A glutamate borders a largely hydrophobic patch of helices on the target, a TetR family transcriptional regulator from Olsenella profusa (the sequence may represent one domain). The binder is a three-helix miniprotein of 67 residues. Every structure and outcome described here is computed, and binding has not been measured.

Target sequence: MARDFDKTHKRIVESALDQFGRMGFRGTSIRGICREAGVTNGAFHAHFRSKEELFDQLVKPCVSGFDELYGSMAERYMDIASRGDIIRSLQQSLDSVGELIHFVFEHAAAFRLILQDSGGTRYEHFADDVAQAETKGMMAFMERCKPFLGRQRVLGI

Starting binder sequence: MEKKANKLIVYFLKALIEIIDKGGLTEEEVEEVAYEAVPEELENGDDDVDEAFEKVIKRLEKAKKSK

Modelled complex:
């Protein structure tokens, strides 16, 4: 029945979250997930093709949402910078901090997996990718601000 | 000046996850800390966006330890 399928799905997800969180992606096996969830290997494969797909489905909404949020924040900063409104760009920082806080609280379980337990997946370099995007965005922001910073520098800021 | 590691967003994410894991602060309490820290940064004439995030991280770590 569809209800039993949903219950089995939830048991598999709960087991996966627990085991990925304790042992990481590399240290978790489908057999271990199934044993803890009380399901057969066949039942597992009715829901997920592989351990990799299971991990991907657990974190993809968080990764996609973070990418969208970060992109939106970056666009707002660049728009403000191209107008030379440096004070507004600093005030945008408060809004960005609030948005990040809310998003992390909403996606806490997935962020935990991505940041701590993703070795061996395509998400293994997530933190490095974010840091690289932050560096690239900072360089672009400073380049856009050069005409105004030079003027402010002459005025003794 | 040493090369600055632009990992402030990553540090912020990790700090929030630690707070959530320990259950020390609610989302509202974390937001309150951030809203107090960022205006204080601006009032002191500090206009570096990275320093705003860094100050919030430091305040959250202090608040977490008081729990």
């Amino acid at each position: 029945m569809a209800r039993d399928f949903d219950k089995t799905h939830k048991r598999i997800v709960e087991s996966a979250l627990d085991q990925f969180g304790r042992m990481g992606f590399r240290g978790t096996s489908i057999r271990g997930i199934c044993r803890e969830a009380g399901v057969t290997n066949g039942a597992f494969h009715a829901h997920f093709r592989s351990k990799e797909e299971l991990f991907d489905q657990l974190v993809k909404p968080c990764v996609s949402g973070f990418d969208e949020l970060y992109g939106s924040m970056a666009e707002r900063y660049m728009d403000i910078a191209s107008r030379g409104d440096i004070i507004r760009s600093l005030q945008q920082s408060l809004d960005s901090v609030g948005e990040l806080i809310h998003f992390v609280f909403e996606h806490a379980a997935a962020f935990r997996l991505i940041l701590q337990d993703s070795g061996g997946t395509r998400y293994e370099h997530f933190a490095d990718d974010v840091a690289q995007a932050e560096t690239k965005g900072m360089m672009a922001f400073m380049e856009r601000c050069k005409p105004f910073l030079g003027r402010q520098r002459v005025l003794g800021i | 000046m040493e090369k600055k590691a632009n990992k402030l967003i990553v540090y912020f994410l990790k700090a929030l996850i630690e707070i959530i894991d320990k259950g020390g602060l609610t989302e509202e309490e974390v937001e309150e800390v951030a809203y107090e820290a960022v205006p204080e940064e601006l009032e002191n004439g500090d206009d570096d966006v990275d320093e705003a995030f860094e100050k919030v991280i430091k305040r959250l770590e202090k608040a977490k330890k008081s729990k």

That glutamate is the target's Glu134, which hydrogen-bonds to the binder's backbone at the start of helix 1. The rest of helix 1 runs across the target's Phe66, Val104 and Phe111 toward Arg112, while helix 2 covers the stretch from Leu90 to Phe105. All changes are made to the binder, each trial building on the current lead, which at first is the starting design.

Trial 1 changes leucine 13 to glutamine, at a helix 1 position that rests against the target's Phe66 and Phe111. The variant is predicted to bind far worse, and no reliable placement is found for it. A polar amide among aromatic rings probably gives up its water without gaining hydrogen-bond partners.

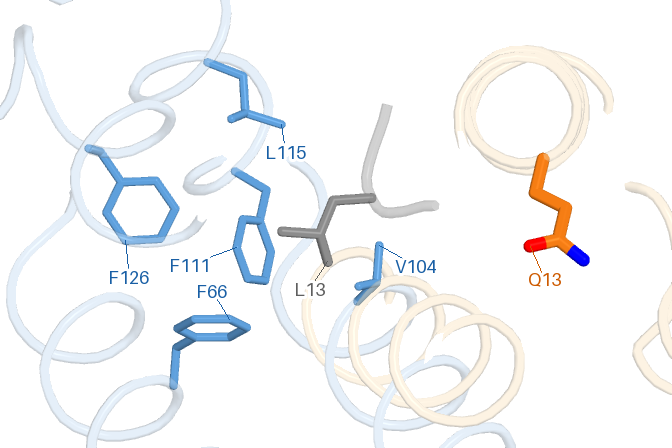
Leucine 13 to glutamine, overlaid on the earlier pose near Phe66 and Phe111, with the old side chain gray, the new one orange and target residues blue. Only one of the repeated predictions is pictured each time, with dashes for its possible hydrogen bonds; a bond that most other predictions lack is treated as absent in the text.

Trial 2 changes the same leucine 13 to isoleucine. Predicted binding is stronger, and this becomes the current lead. Ile13 keeps both target phenylalanines and adds the target's Val104. The two side chains are equally large and nonpolar, so the gain likely comes from branching that fits the pocket more closely.

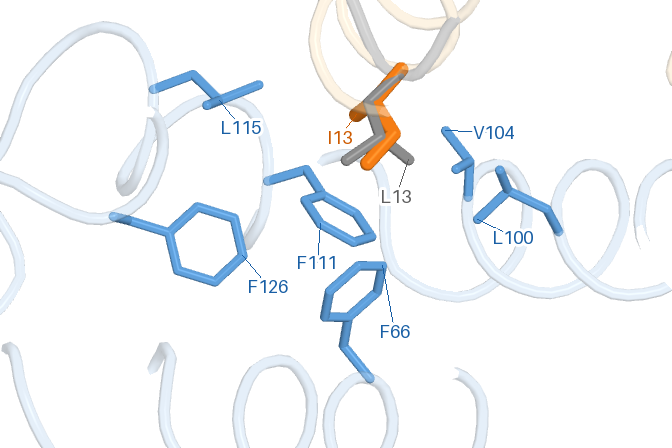
Leucine 13 to isoleucine among the target's Phe66, Val104 and Phe111.

Trial 3 combines asparagine 6 to glycine, tyrosine 35 to serine and aspartate 46 to glutamate. The binder's Asn6 grazes the target around Glu134, Tyr35 lies on its Gly98, and Asp46 brushes its Leu90. Computed binding is essentially unchanged, and the changes are not kept. Gly6 and Ser35 make only glancing contacts and Glu46 no lasting one, suggesting that these positions contribute little.

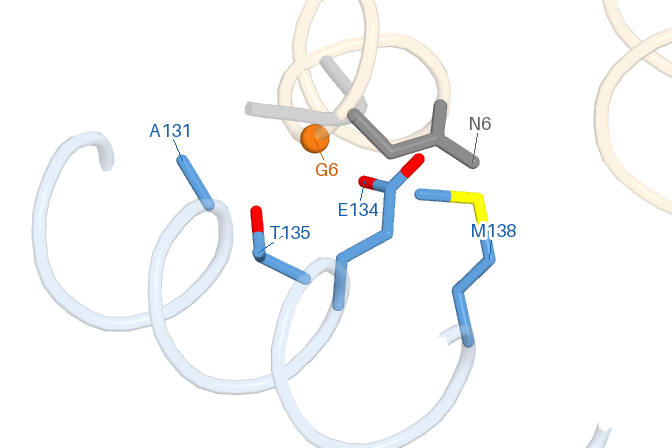
Asparagine 6 to glycine near the target's Ala131, Glu134 and Thr135.

Trial 4 changes lysine 65 to alanine, near the end of helix 3 and out of regular contact with the target. The predicted effect is neutral, so the current lead stands. The alanine is likewise clear of the interface.

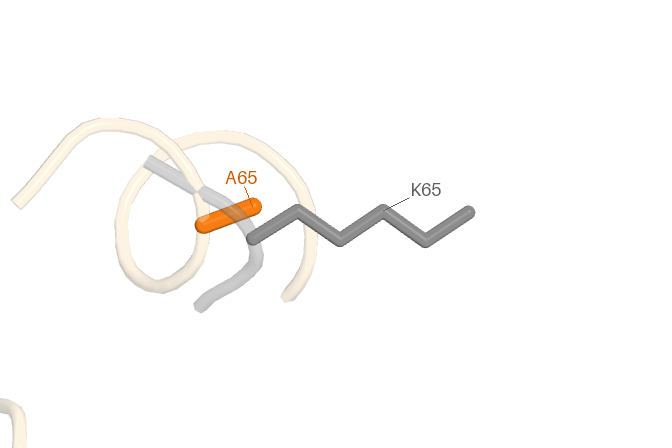
Lysine 65 to alanine, with no target residue close enough to draw.

Trial 5 changes lysine 3 to histidine, leucine 16 to phenylalanine and aspartate 50 to glutamate. The binder's Lys3 is free of the target, Leu16 meets the target's Ile101 and Val104, and Asp50 sits near the like charge of its Glu134. Predicted binding is weaker. Phe16 reaches the target's Leu100 and the charge pairing disappears, but the binder's Phe12, Ile13 and Ile17 each lose a hydrophobic partner. The larger ring may prop helix 1 away from the surface, although its effect is not isolated.

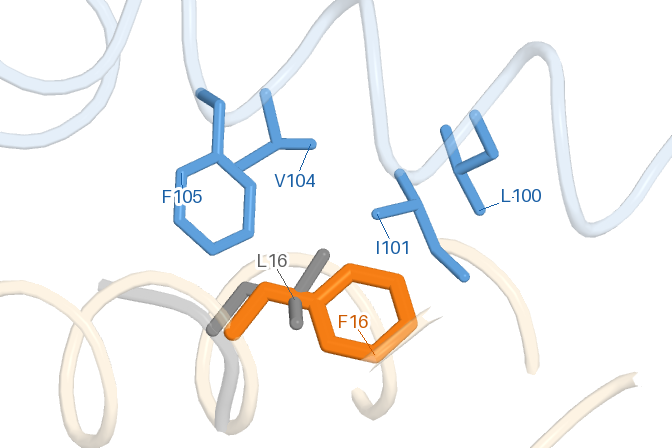
Leucine 16 to phenylalanine beside the target's Leu100, Ile101 and Val104.

Trial 6 changes leucine 8 to glutamate, isoleucine 9 to serine and isoleucine 17 to tryptophan. Leu8 skims the target's Glu134, while Ile9 bonds to it through the backbone and touches the target's Phe66, Tyr70 and Val130. Ile17 contacts the target's Val104, Ala108, Phe111 and Arg112. The variant is predicted to bind better, and all three changes enter the current lead.

In a shifted pose, the binder's Glu8 hydrogen-bonds to the target's Thr135, and Ser9 adds a hydrogen bond to Glu134. Trp17 extends to the target's Leu115 and Gln116 and bonds to the backbone of Ala108, as an indole can through its ring NH. The binder's Asp50 also leaves the vicinity of Glu134. Any of these could contribute.

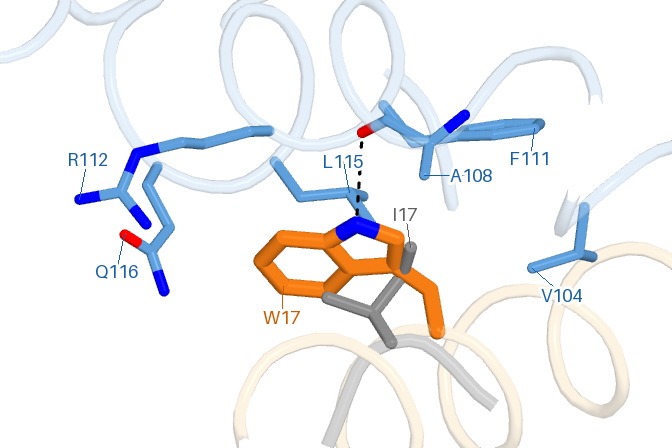
Isoleucine 17 to tryptophan among the target's Ala108, Phe111, Arg112, Leu115 and Gln116.

Trial 7 changes glutamate 31 to lysine, where helix 2 leans on the target's Ile101. Computed binding goes down. Lys31 retains Ile101 and adds the target's Gly98, but the pose moves and the binder's Glu8 loses its hold on Ala131, Glu134 and Thr135. The cost seems to lie in that distant rearrangement, which the local contacts do not explain.

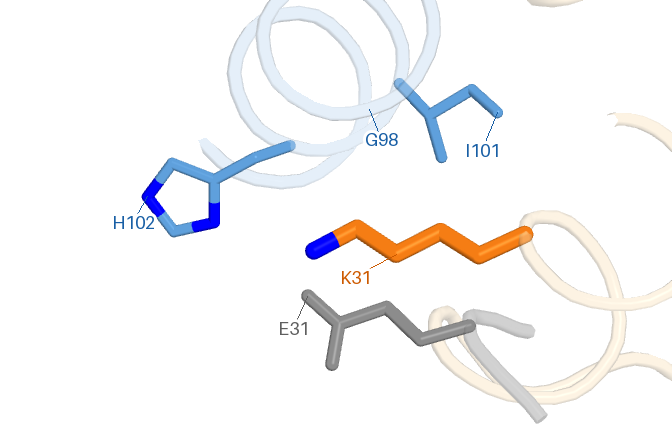
Glutamate 31 to lysine near the target's Gly98, Ile101 and His102.

Trial 8 changes tyrosine 11 to leucine, tryptophan 17 to tyrosine and aspartate 21 to methionine. Along helix 1, Tyr11 hydrogen-bonds to the target's Asp128, Trp17 occupies the site around its Ala108, and Asp21 forms a salt bridge with its Arg112. The predicted effect is strongly negative, and the complex cannot be modelled with confidence. Leucine and methionine cannot replace those polar interactions, and tyrosine offers a smaller ring, so the losses may compound.

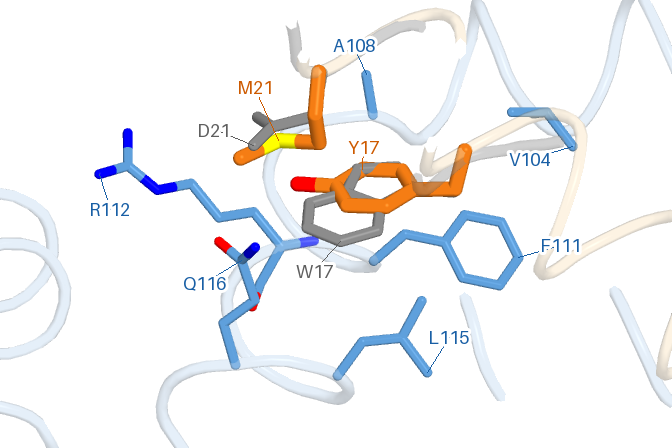
Tryptophan 17 to tyrosine and aspartate 21 to methionine near the target's Ala108, Phe111 and Arg112.

Trial 9 changes leucine 25 to methionine, threonine 26 to valine and glutamate 27 to aspartate. The first two are loop residues that brush the target's Phe105, while Glu27 lies against that ring and hydrogen-bonds to the target's His102. Predicted binding is much weaker, with no dependable pose. Aspartate may be too short to reach the histidine, and valine lacks the hydroxyl with which Thr26 could cap helix 2.

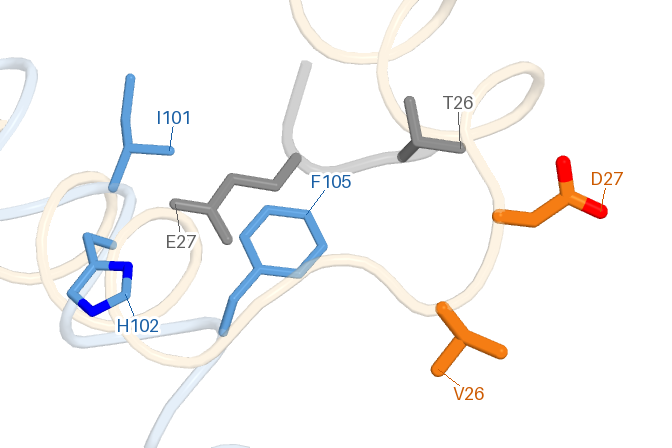
Glutamate 27 to aspartate and threonine 26 to valine, overlaid on the earlier pose near the target's His102 and Phe105.

Trial 10 changes tyrosine 35 to glutamine, valine 38 to phenylalanine and valine 49 to isoleucine. Tyr35 touches the target's Gly98, Val38 sits against its Leu94 and Val97, and Val49 grazes its Ser93 and Leu155. Computed binding falls sharply. Phe38 adds the target's Ser93, but the binder shifts and its Glu8 disengages. Since serine was tolerated at position 35 and position 49 is peripheral, crowding by the phenylalanine is a plausible cause.

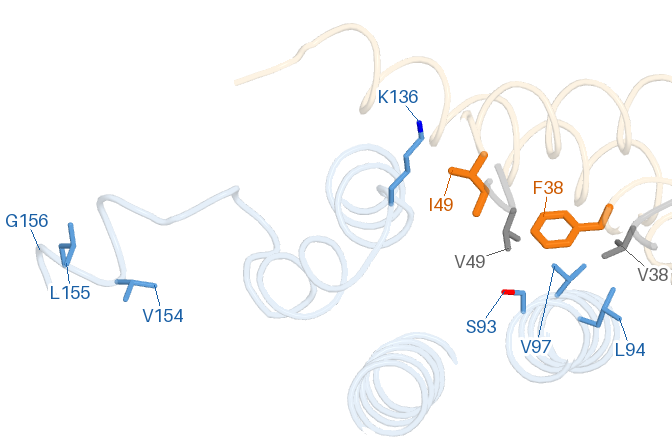
Valine 38 to phenylalanine and valine 49 to isoleucine near the target's Ser93, Leu94, Val97 and Leu155.

Trial 11 changes glutamate 2 to methionine, leucine 25 to glutamate and aspartate 50 to tyrosine. Of the old residues, only Leu25 meets the target, lightly, at Phe105. The variant is predicted to bind far worse and finds no trustworthy position. These sparse contacts do not account for so large a loss, though a charge at position 25 might disturb the binder's own fold.

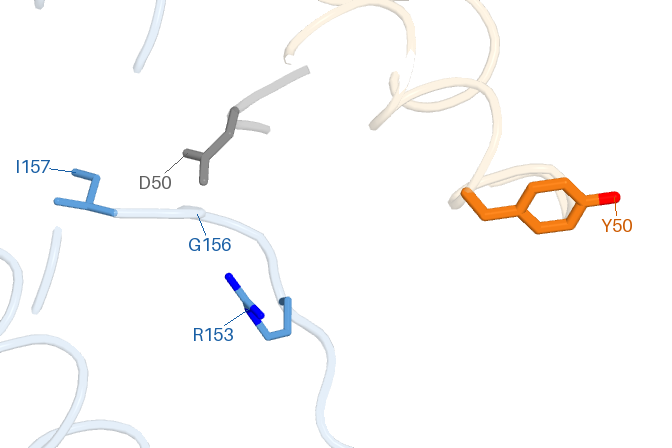
Aspartate 50 to tyrosine, overlaid on the earlier pose near the target's Arg153, Gly156 and Ile157.

Trial 12 changes asparagine 6 to glycine, valine 10 to methionine and aspartate 47 to asparagine. Asn6 now has no lasting contact, and Asp47 skims the target's Arg153 and Val154. Val10 lies against the target's Phe126, Ala127, Val130, Ala131 and Glu134. The predicted effect is positive, making this the current lead with all three changes. Met10 keeps the backbone bond to Glu134 and reaches the target's Phe66 and Phe111, while Gly6 and Asn47 stay off the surface. A long, flexible side chain entering the aromatic pocket is the likeliest explanation, though it is not tested alone.

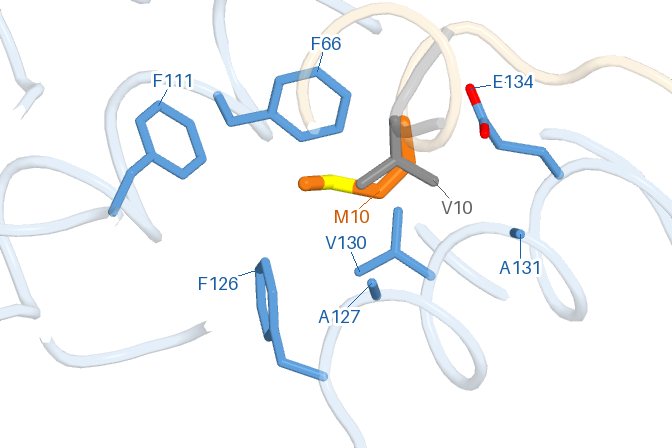
Valine 10 to methionine among the target's Phe66, Phe111, Phe126 and Val130.

Trial 13 changes lysine 7 to glutamine, valine 30 to threonine and valine 49 to proline. Lys7 makes no regular contact, Val30 nestles against the target's Ile101 and Phe105, and Val49 brushes its Tyr77 and Ser93. Computed binding goes down. Pro49 settles on Tyr77 and Thr30 keeps the valine's partners. Threonine has a similar shape but brings a hydroxyl to a nonpolar surface, which may be the penalty.

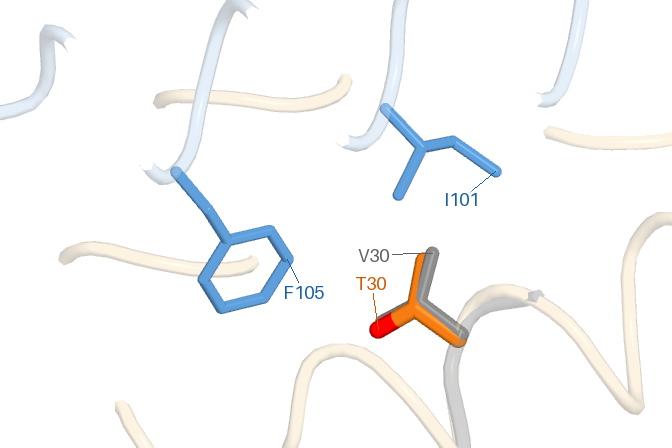
Valine 30 to threonine against the target's Ile101 and Phe105.

Trial 14 changes alanine 5 to lysine, serine 9 to lysine and phenylalanine 12 to threonine. Ala5 is off the interface, Ser9 hydrogen-bonds to the target's Glu134, and both Ser9 and Phe12 touch its Leu100. Predicted binding drops steeply. Lys9 lies by the target's Ala131 and Gln132 and forms no salt bridge with Glu134, which bonds to Thr12 instead. The binder's Met10 loses the target's Phe66 and Phe126, suggesting that the start of helix 1 has slipped out of place.

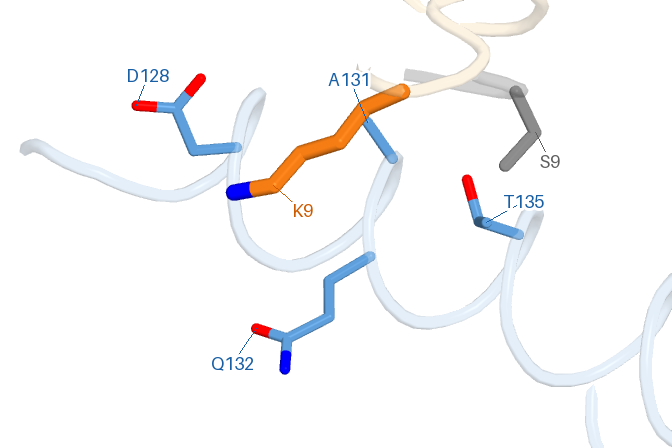
Serine 9 to lysine near the target's Ala131, Gln132 and Thr135, with the old binder overlaid on the new pose.

Trial 15 changes alanine 5 to leucine, lysine 14 to phenylalanine and glutamate 27 to tryptophan. Ala5 has no target partner, Lys14 rests on the target's Leu115, and Glu27 bonds to its His102. The predicted effect is severely negative, leaving the binding mode uncertain. Tryptophan cannot accept a hydrogen bond as the carboxylate can, and either new ring could crowd the interface.

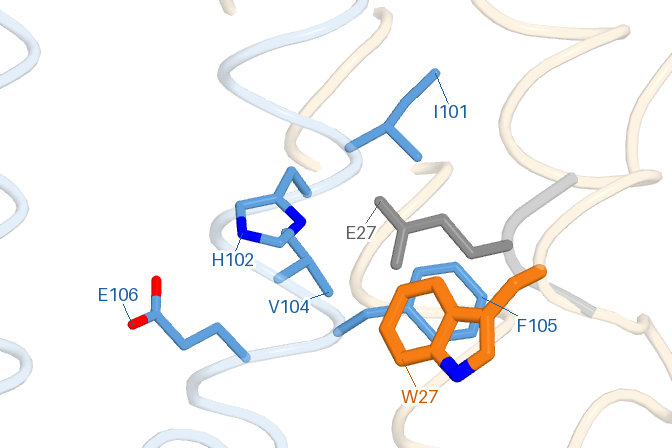
Glutamate 27 to tryptophan, overlaid on the earlier pose near the target's His102, Phe105 and Glu106.

Trial 16 changes valine 49 to proline alone, at the light contact with the target's Tyr77 and Ser93. Computed binding stays about level, and the change is not adopted. Pro49 makes no persistent contact here. Its tolerance points to Thr30 or Gln7 as the source of the loss in trial 13.

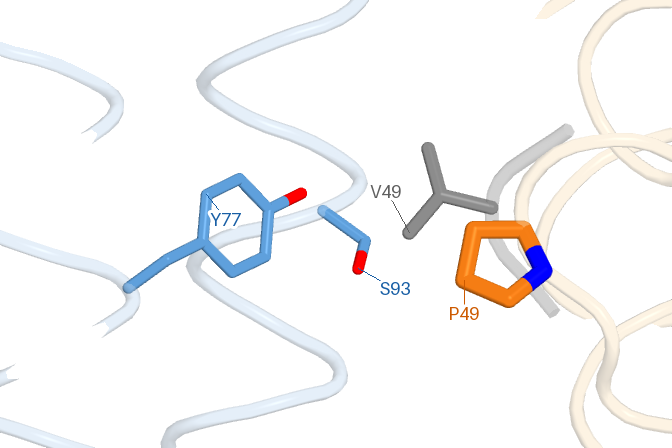
Valine 49 to proline near the target's Tyr77 and Ser93.

Trial 17 changes tryptophan 17 to valine, at the site spanning the target's Val104 to Gln116. The variant is predicted to bind worse. Val17 retains only the target's Arg112, and the bond to the Ala108 backbone is gone. Farther along the helix, the binder's Met10 loses Phe66 and its bond to Glu134. This single change supports a real role for the indole, which probably helps seat the whole helix.

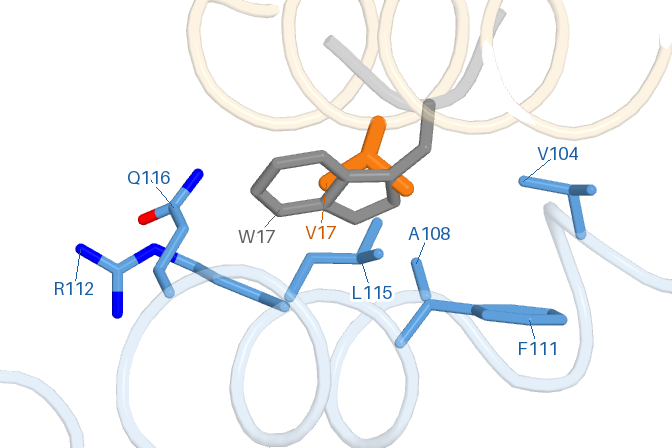
Tryptophan 17 to valine near the target's Ala108, Phe111, Arg112 and Leu115.

Trial 18 returns to glutamate 31 to lysine, beside the target's Ile101, now in the lead that carries Met10. Predicted binding is about the same, and the glutamate stays. Lys31 again adds the target's Gly98. The binder's Phe53 loses Val97 and Leu100, but its Glu8 stays engaged. The contrast with trial 7 suggests that this change depends on the rest of the design.

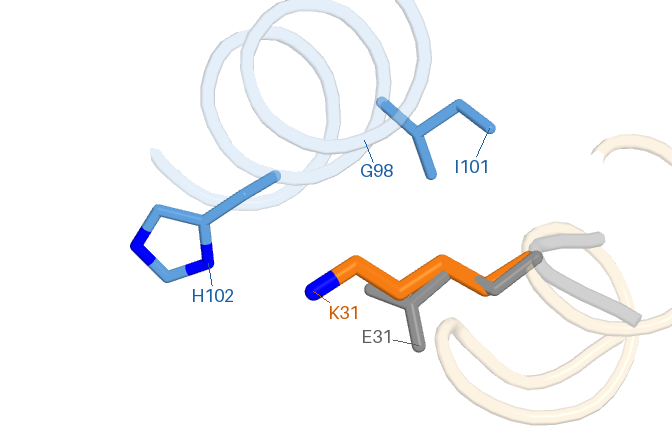
Glutamate 31 to lysine beside the target's Gly98, Ile101 and His102.

Trial 19 changes glutamate 8 to lysine, glutamate 27 to serine and valine 49 to glutamine. Glu8 hydrogen-bonds to the target's Thr135 and Glu27 to its His102, while Val49 grazes its Tyr77 and Ser93. Computed binding goes down markedly. Lys8 only skims Glu134 and Thr135, Ser27 keeps just Phe105, and Gln49 remains marginal. Losing hydrogen bonds at two separate parts of the interface is the probable cause.

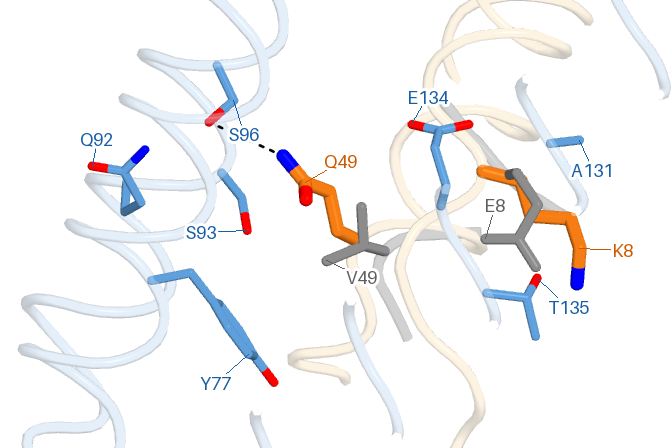
Glutamate 8 to lysine and valine 49 to glutamine near the target's Glu134, Thr135, Tyr77 and Ser93.

The best design is the lead from trial 12, which carries Gly6, Glu8, Ser9, Met10, Ile13, Trp17 and Asn47. It is predicted to bind far better than the starting design, with a confidently modelled interface.

Final binder sequence: MEKKAGKESMYFIKALWEIIDKGGLTEEEVEEVAYEAVPEELENGDNDVDEAFEKVIKRLEKAKKSK

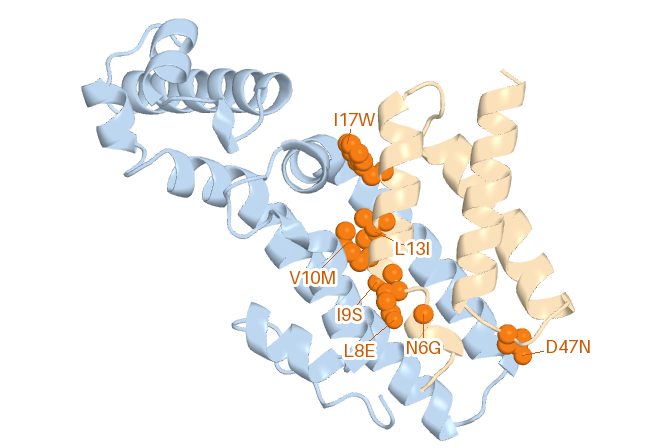
The final complex, with the target pale blue, the binder pale orange and side chains that differ from the start shown as orange spheres.

The predictions favor a binder whose first helix fills the hydrophobic patch and is held by polar contacts at both ends. Position 13 wants a branched nonpolar side chain, with isoleucine preferred to leucine, and position 17 a large ring that can bond to the target's Ala108 backbone. Methionine at 10 appears to suit the target's Phe66 and Phe111. With evidence only from combined changes, the favored polar residues are the binder's Glu8 and Ser9 at the target's Thr135 and Glu134, Tyr11 at Asp128, Asp21 at Arg112, and Glu27 at His102. The binder's Phe12, Leu16, Val30 and Val38 complete the nonpolar face, while positions 6, 49 and 65 appear more permissive.

The predictions argue most directly against a polar residue at 13 and a small one at 17. Less certainly, they disfavor aromatic bulk at 16 or 38, a hydroxyl at 30, lysine at 8 or 9, and replacing Glu27, since every variant that does so is predicted to bind far worse.